Substitutions in a minibinder against a mycobacterial ketosteroid isomerase

The target is a ketosteroid isomerase from Mycobacteriales, possibly a single domain of the full protein. The binding site is a stretch of beta sheet bordered by loops and short helical segments, and the binder is a 66-residue miniprotein with three helices. Nothing here has been measured; every structure and every effect on binding is computed.

Target sequence: MNTAPVLRELAEAFNAGDWSKLREMVSDDVVVVDIAAGGEISTGADAFVRGDQNWRNAFTDFAVEILSVVGDSTHAAGDFILRGTHTGPMPTPWGDIAATGRKVELPFAMFCEVVEGKVAVIRDHYNPALAMSQIGVEPNRA

Starting binder: QSLFEAFFGAWSKNPEEAIERGAEILDENIDRFKKIGDGEKAEKLRERLHRDLRESYSFVQQLLDQ

In the starting model, the binder's L3, F4 and F8 lie against a hydrophobic region that includes target W55, M90, P93 and W94. The second helix crosses the sheet near target V70, F111 and R123, and the third runs past target D79 and N127 toward P139. Each candidate is made from the parent sequence, meaning the best design so far, and substitutions always refer to the binder.

The binder bearing N29D is predicted to hold the target far better than the starting design. Asparagine already touches target F111 and hydrogen bonds to R123. Aspartate keeps the F111 contact, forms a salt bridge with R123 and adds a hydrogen bond to H125. A negative charge of nearly the same shape, placed beside an arginine, is the likely explanation. D29 joins the parent sequence.

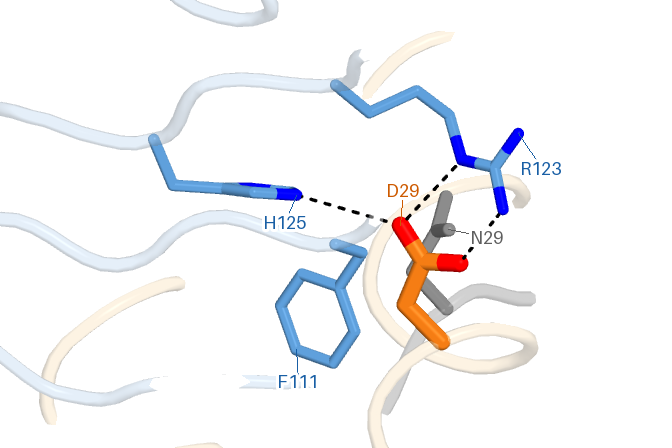
N29D beside target F111, R123 and H125, with the old side chain gray, the new one orange and target residues blue. These views use one predicted model apiece and draw its polar contacts as dashes; the description keeps to bonds found in a majority of the models.

After G9R and I25H together, predicted binding improves. Neither glycine nor arginine at binder position 9 has a steady partner in this model. Histidine at 25 keeps the isoleucine's contact with target I35 and adds a hydrogen bond to R123. That is a plausible source of the gain, though the two effects cannot be separated. Both substitutions are carried forward.

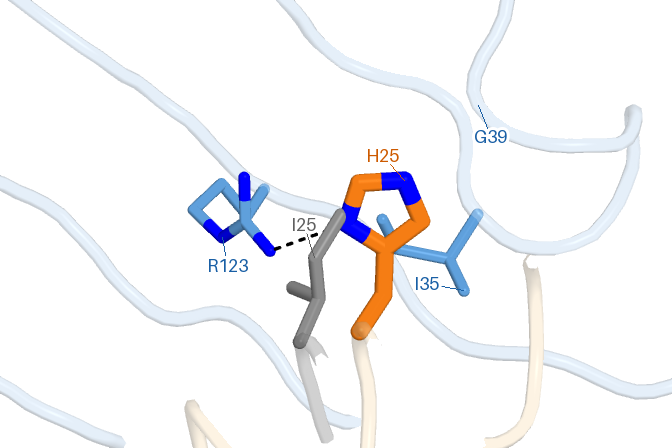
I25H with target I35, G39 and R123.

The G37Y candidate shows neither gain nor loss in computed binding. The loop glycine only grazes target V70, whereas tyrosine rests against it, but the added contact seems to be worth little. The parent sequence keeps glycine.

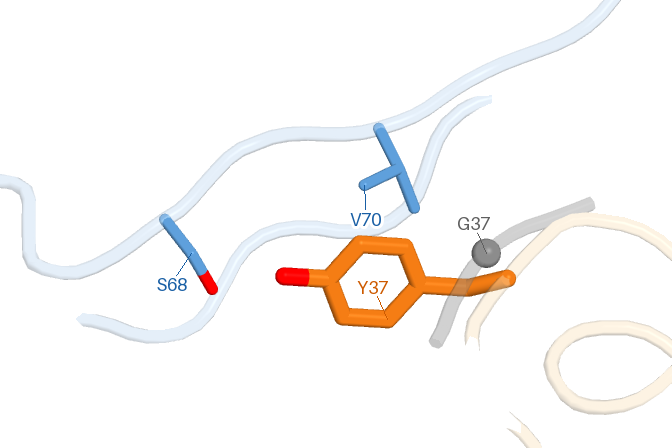
G37Y with target S68 and V70.

The binder is changed by L3Y and R32L, and predicted binding suffers. Leucine at 3 touches target W55; tyrosine also reaches D34 and Y126 and hydrogen bonds to D124. Position 32 stays against target H75, while binder H25 loses its hydrogen bond to target R123. That loss, or the removal of the arginine's charge, may outweigh the new contacts. Neither substitution is kept.

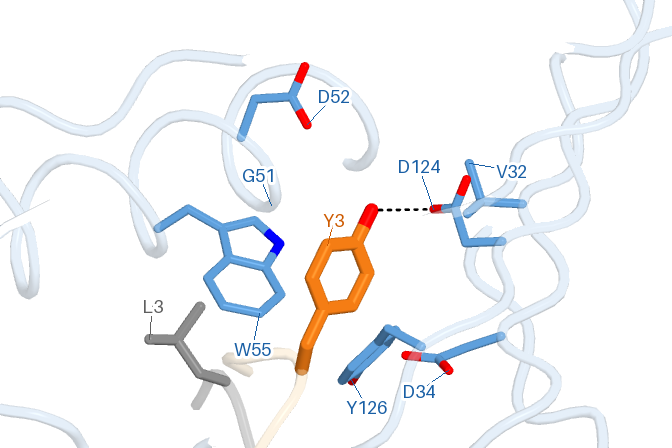
L3Y among target residues including D34, W55, D124 and Y126.

Relative to the parent sequence, F8S with H25S weakens the modelled association. The phenylalanine lies across target T92, P93, W94 and M132, while serine scarcely reaches P93. Serine at 25 still hydrogen bonds to target R123 but gives up I35. Both changes remove side-chain packing, so either could be responsible, and the pair is dropped.

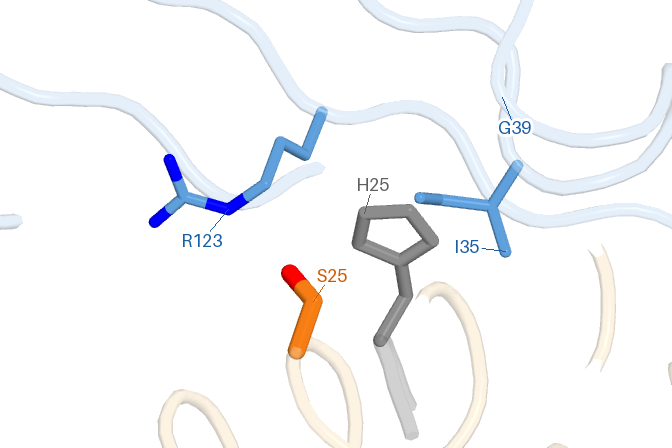
H25S with target I35, G39 and R123.

Carrying L45D, the modelled complex appears far less stable. Leucine sits against target A109, whereas aspartate makes only glancing contact with S68 and D79. The binder shifts, and its hydrogen bonds to the target's P91 backbone and R123 disappear. A carboxylate is probably a poor fit between a nonpolar surface and another acid. Leucine stays.

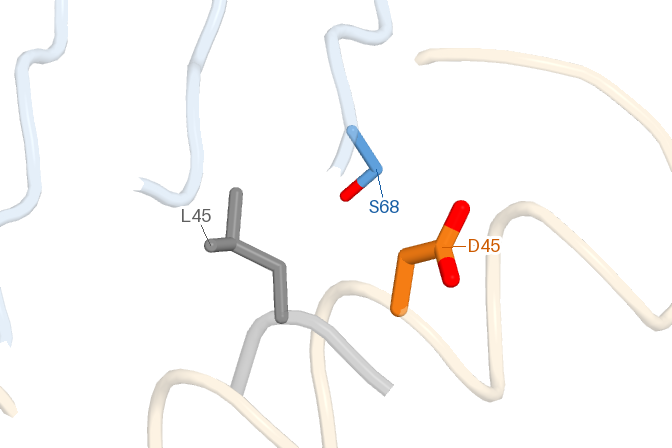
L45D near target S68, with the old binder laid onto the new pose.

The binder bearing I36S is expected to grip the target less well than the parent sequence. Isoleucine covers target V70, G71 and D72, and serine reaches only the first two. The hydrogen bonds from binder H25 to target R123 and from binder D29 to target H125 also go, so a smaller side chain here may seat the second helix less well. The substitution is set aside.

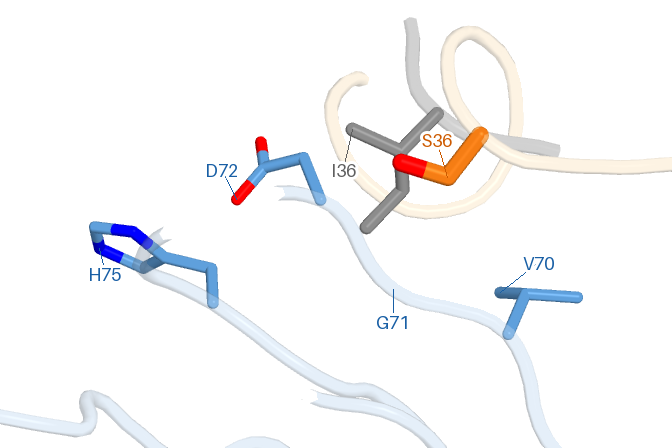
I36S with target V70, G71, D72 and H75.

Predicted binding deteriorates after L26H. Leucine only brushes target H125, while histidine contacts both I35 and H125 and hydrogen bonds to the latter. The contacts therefore do not explain the result, although partly burying a polar ring may cost more than one hydrogen bond repays. L26 is retained.

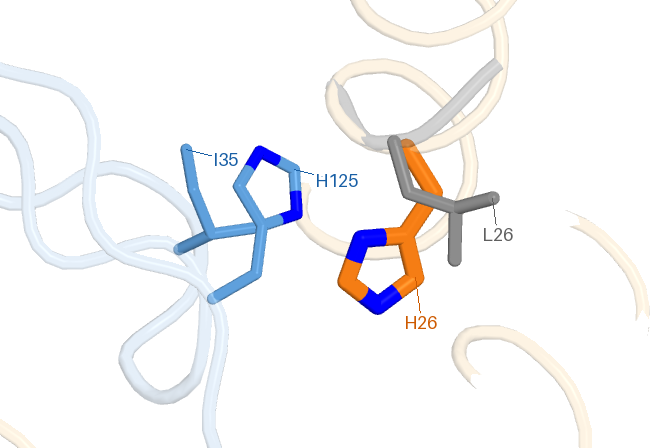
L26H with target I35 and H125.

The F7M candidate is one to drop, with weaker predicted binding. Methionine preserves the phenylalanine's contact with target P128 and adds A36 and A37, but binder H25 loses its hydrogen bond to target R123. A rigid aromatic ring may suit the proline better than a flexible chain does, even one that reaches more neighbors.

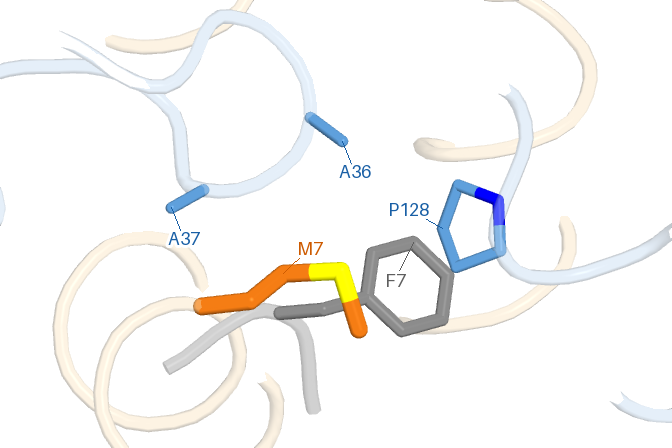
F7M with target A36, A37 and P128.

When the binder takes H25W and L49Q, a large loss of predicted binding follows. Tryptophan spreads over target V33, I35, G38, G39 and R123 but lacks the histidine's hydrogen bond. Glutamine at 49 meets target H125 as leucine does, now with a polar amide. Either the missing bond or the cost of burying that amide could matter, and both substitutions are discarded.

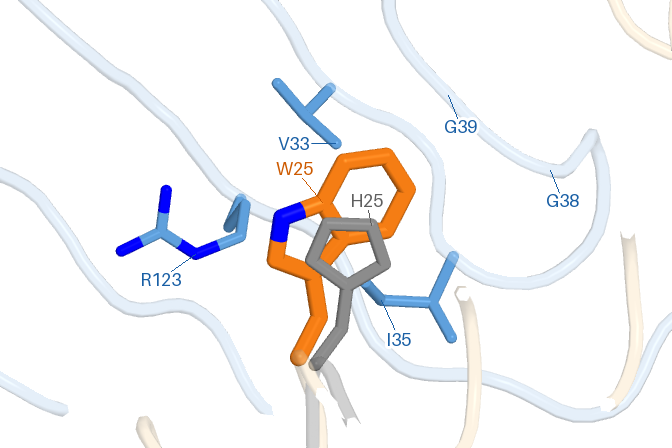
H25W with target V33, I35, G38, G39 and R123.

Compared with the parent sequence, I36Y greatly weakens the computed association. Tyrosine retains target V70, G71 and D72 and adds H75. Elsewhere, binder H25 loses its hydrogen bond and binder E5 leaves target T92 and P93. Since serine also fares poorly, this position seems to prefer a medium-sized aliphatic side chain, and isoleucine remains.

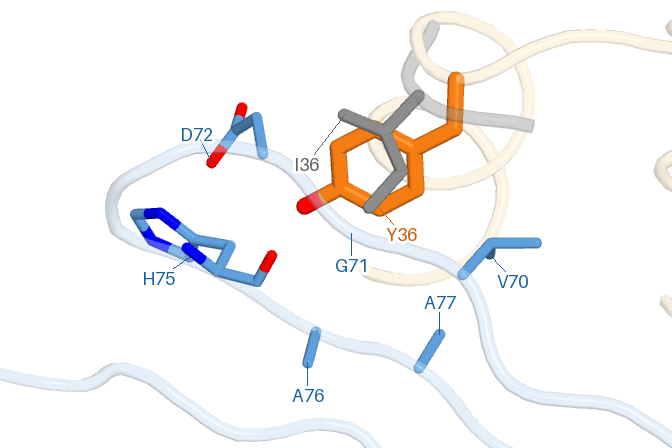
I36Y among target residues including V70, G71, D72 and H75.

With E5A and D29S, the predicted complex looks less stable. Glutamate at 5 lies along target P91, T92 and P93, while alanine hardly reaches P93. Serine at 29 keeps target F111 but forfeits the R123 salt bridge and the H125 hydrogen bond. The earlier N29D result makes that loss a natural suspect, though E5A may contribute. The parent sequence is unchanged.

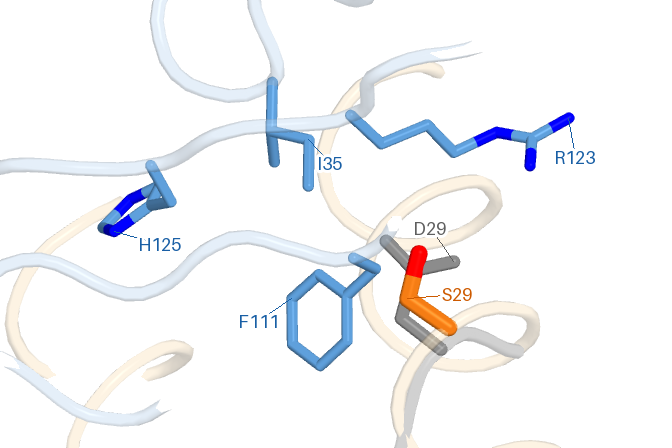
D29S with target I35, F111, R123 and H125.

The binder bearing A6L and L45Y is predicted to hold the target far less well. Position 6 is marginal to the interface with either side chain. Tyrosine at 45 trades the leucine's contact with target A109 for contact and a hydrogen bond with D79. As with L45D, leaving A109 may be costly, but A6L could share the blame. Neither is carried forward.

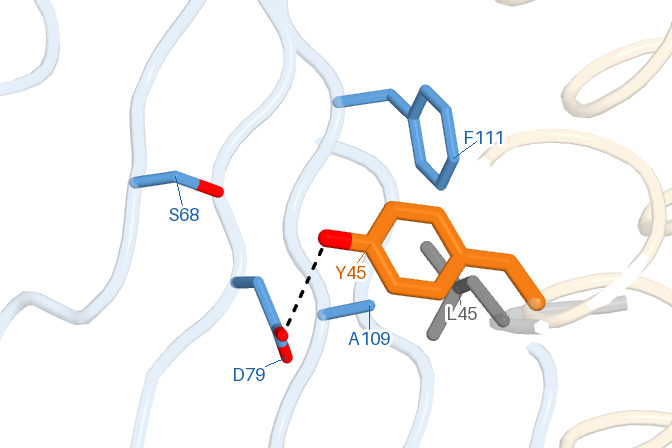
L45Y with target S68, D79, A109 and F111.

Computed binding declines after A10M. Alanine and methionine both touch target A37, so the longer chain finds no new partner. Space beside this loop may be limited, but the contacts offer no clear explanation. Alanine stays.

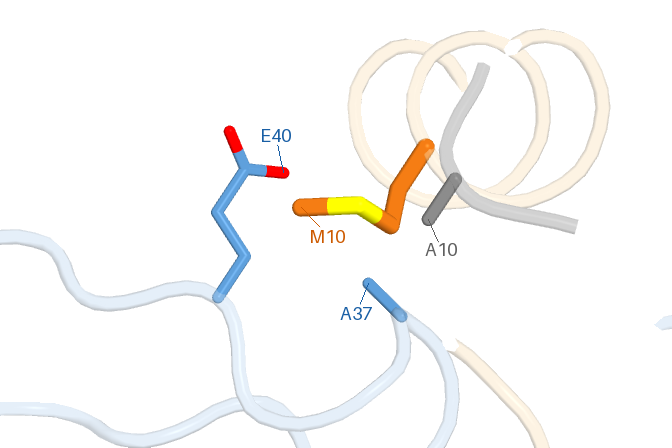
A10M with target A37 and E40.

The candidate with E28L and I30V comes out about level in predicted binding. Position 28 gives up a faint contact with target R123, and position 30 skims target F111 with either side chain. Both seem peripheral enough to tolerate these changes, and the parent sequence stands.

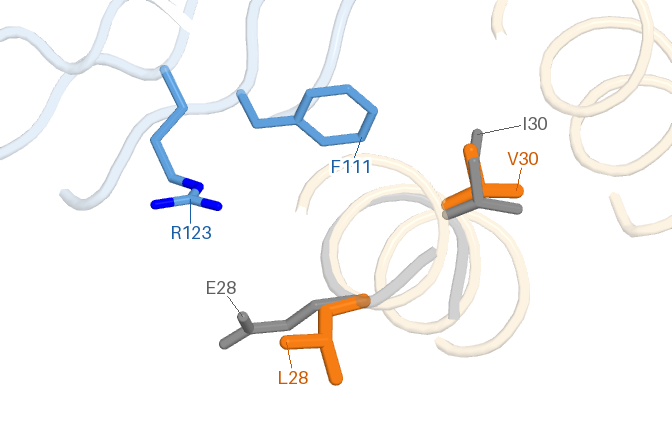
E28L and I30V with target F111 and R123.

The binder is changed by F59Y and Q66S, and predicted binding is enhanced. Tyrosine keeps the ring against target A129, M132 and P139 and adds a hydrogen bond to the V137 backbone. Serine at 66 touches target N140 as glutamine does, and binder L63 now reaches target W94. The added hydroxyl is an attractive explanation, although it is not tested alone. Both substitutions enter the parent sequence.

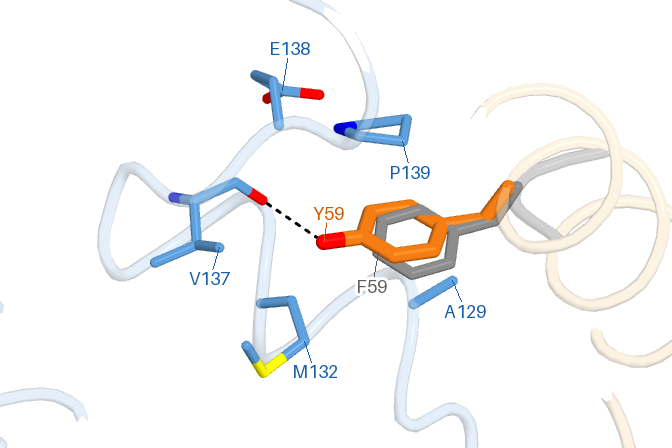
F59Y with target A129, M132, V137, E138 and P139.

Relative to this new parent sequence, Q1M weakens the predicted association. The terminal glutamine makes slight contact with target N54, and methionine is similarly tentative against N54 and P91. So small a difference does not account for the loss. Glutamine is kept.

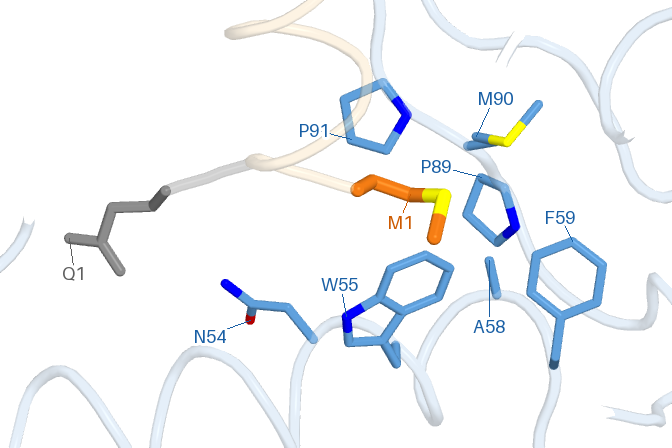
Q1M near target N54, W55 and P91, with the old binder laid onto the new pose.

Carrying W11F, the complex is computed to be far less stable. Tryptophan hydrogen bonds to the backbone of target A36, while phenylalanine has no side-chain donor and only grazes that residue. The indole NH, perhaps helped by the larger ring, appears to secure the first helix to this loop. W11 is retained.

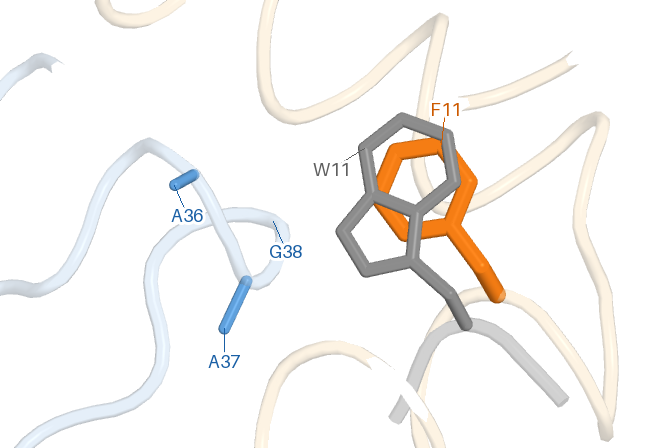
W11F with target A36, A37 and G38.

The binder bearing L3Y alone is predicted to hold the target about as well as the parent sequence. Tyrosine adds target D34, G51 and Y126 to the leucine's W55 contact without evident benefit, so leucine stays. This points toward R32L as the liability in the earlier pair, though the parent sequence and the tyrosine's contacts differ between the two candidates.

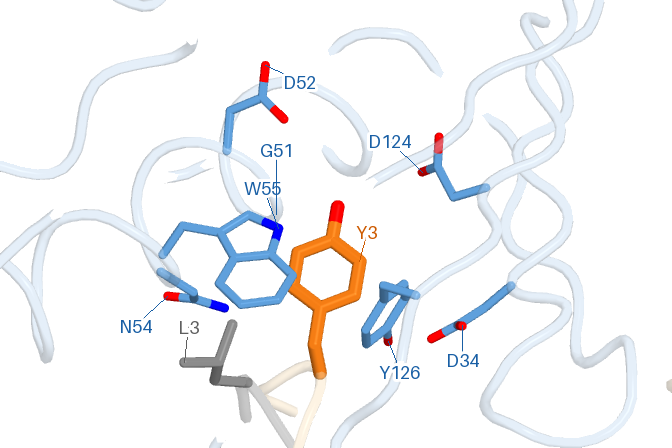
L3Y among target residues including D34, G51, W55 and Y126.

The best design overall carries G9R, I25H, N29D, F59Y and Q66S. It is predicted to bind far better than the starting design, and its interface is modelled with confidence. In this model, binder R9 also forms a salt bridge with target E40.

Final binder: QSLFEAFFRAWSKNPEEAIERGAEHLDEDIDRFKKIGDGEKAEKLRERLHRDLRESYSYVQQLLDS

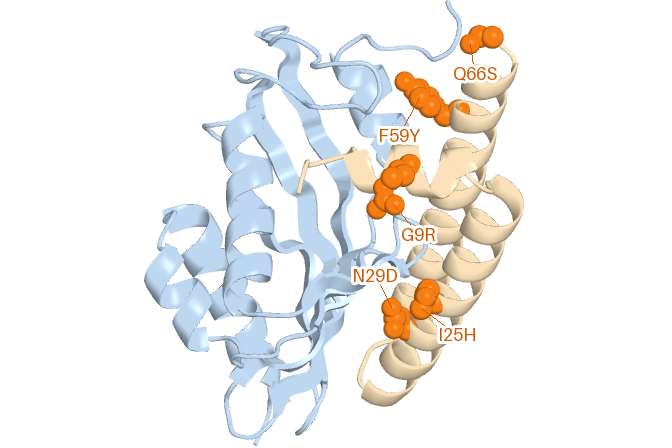
The whole final complex, with the target pale blue, the binder pale orange and side chains that differ from the start as orange spheres.

Against this target, the predictions favor a few well-placed polar groups within a largely hydrophobic interface. The clearest are an aspartate at binder position 29, facing target R123 and H125, and a tryptophan at 11, bonded to the target's A36 backbone. Histidine at 25 and tyrosine at 59 similarly add a hydrogen bond while preserving existing contacts, although their support comes from paired substitutions.

Around these, the models favor phenylalanine at binder position 7 against target P128, isoleucine at 36 beside target V70, and leucine at 45 against target A109, along with alanine at 10 and leucine at 26. Binder F4 and F8 cover the hydrophobic region around target W55, W94 and M132, though F4 is never varied and F8 only in a pair. Binder R48, D52 and E55, also untested, supply polar partners for target D79 and N127.

The predictions argue against an acid at binder position 45, a much smaller or bulkier residue at 36, a polar ring at 26, and removal of the hydrogen bond donor at 11. Simply reaching more of the target is a poor guide, since several side chains that touch more residues leave predicted binding unchanged or weaker.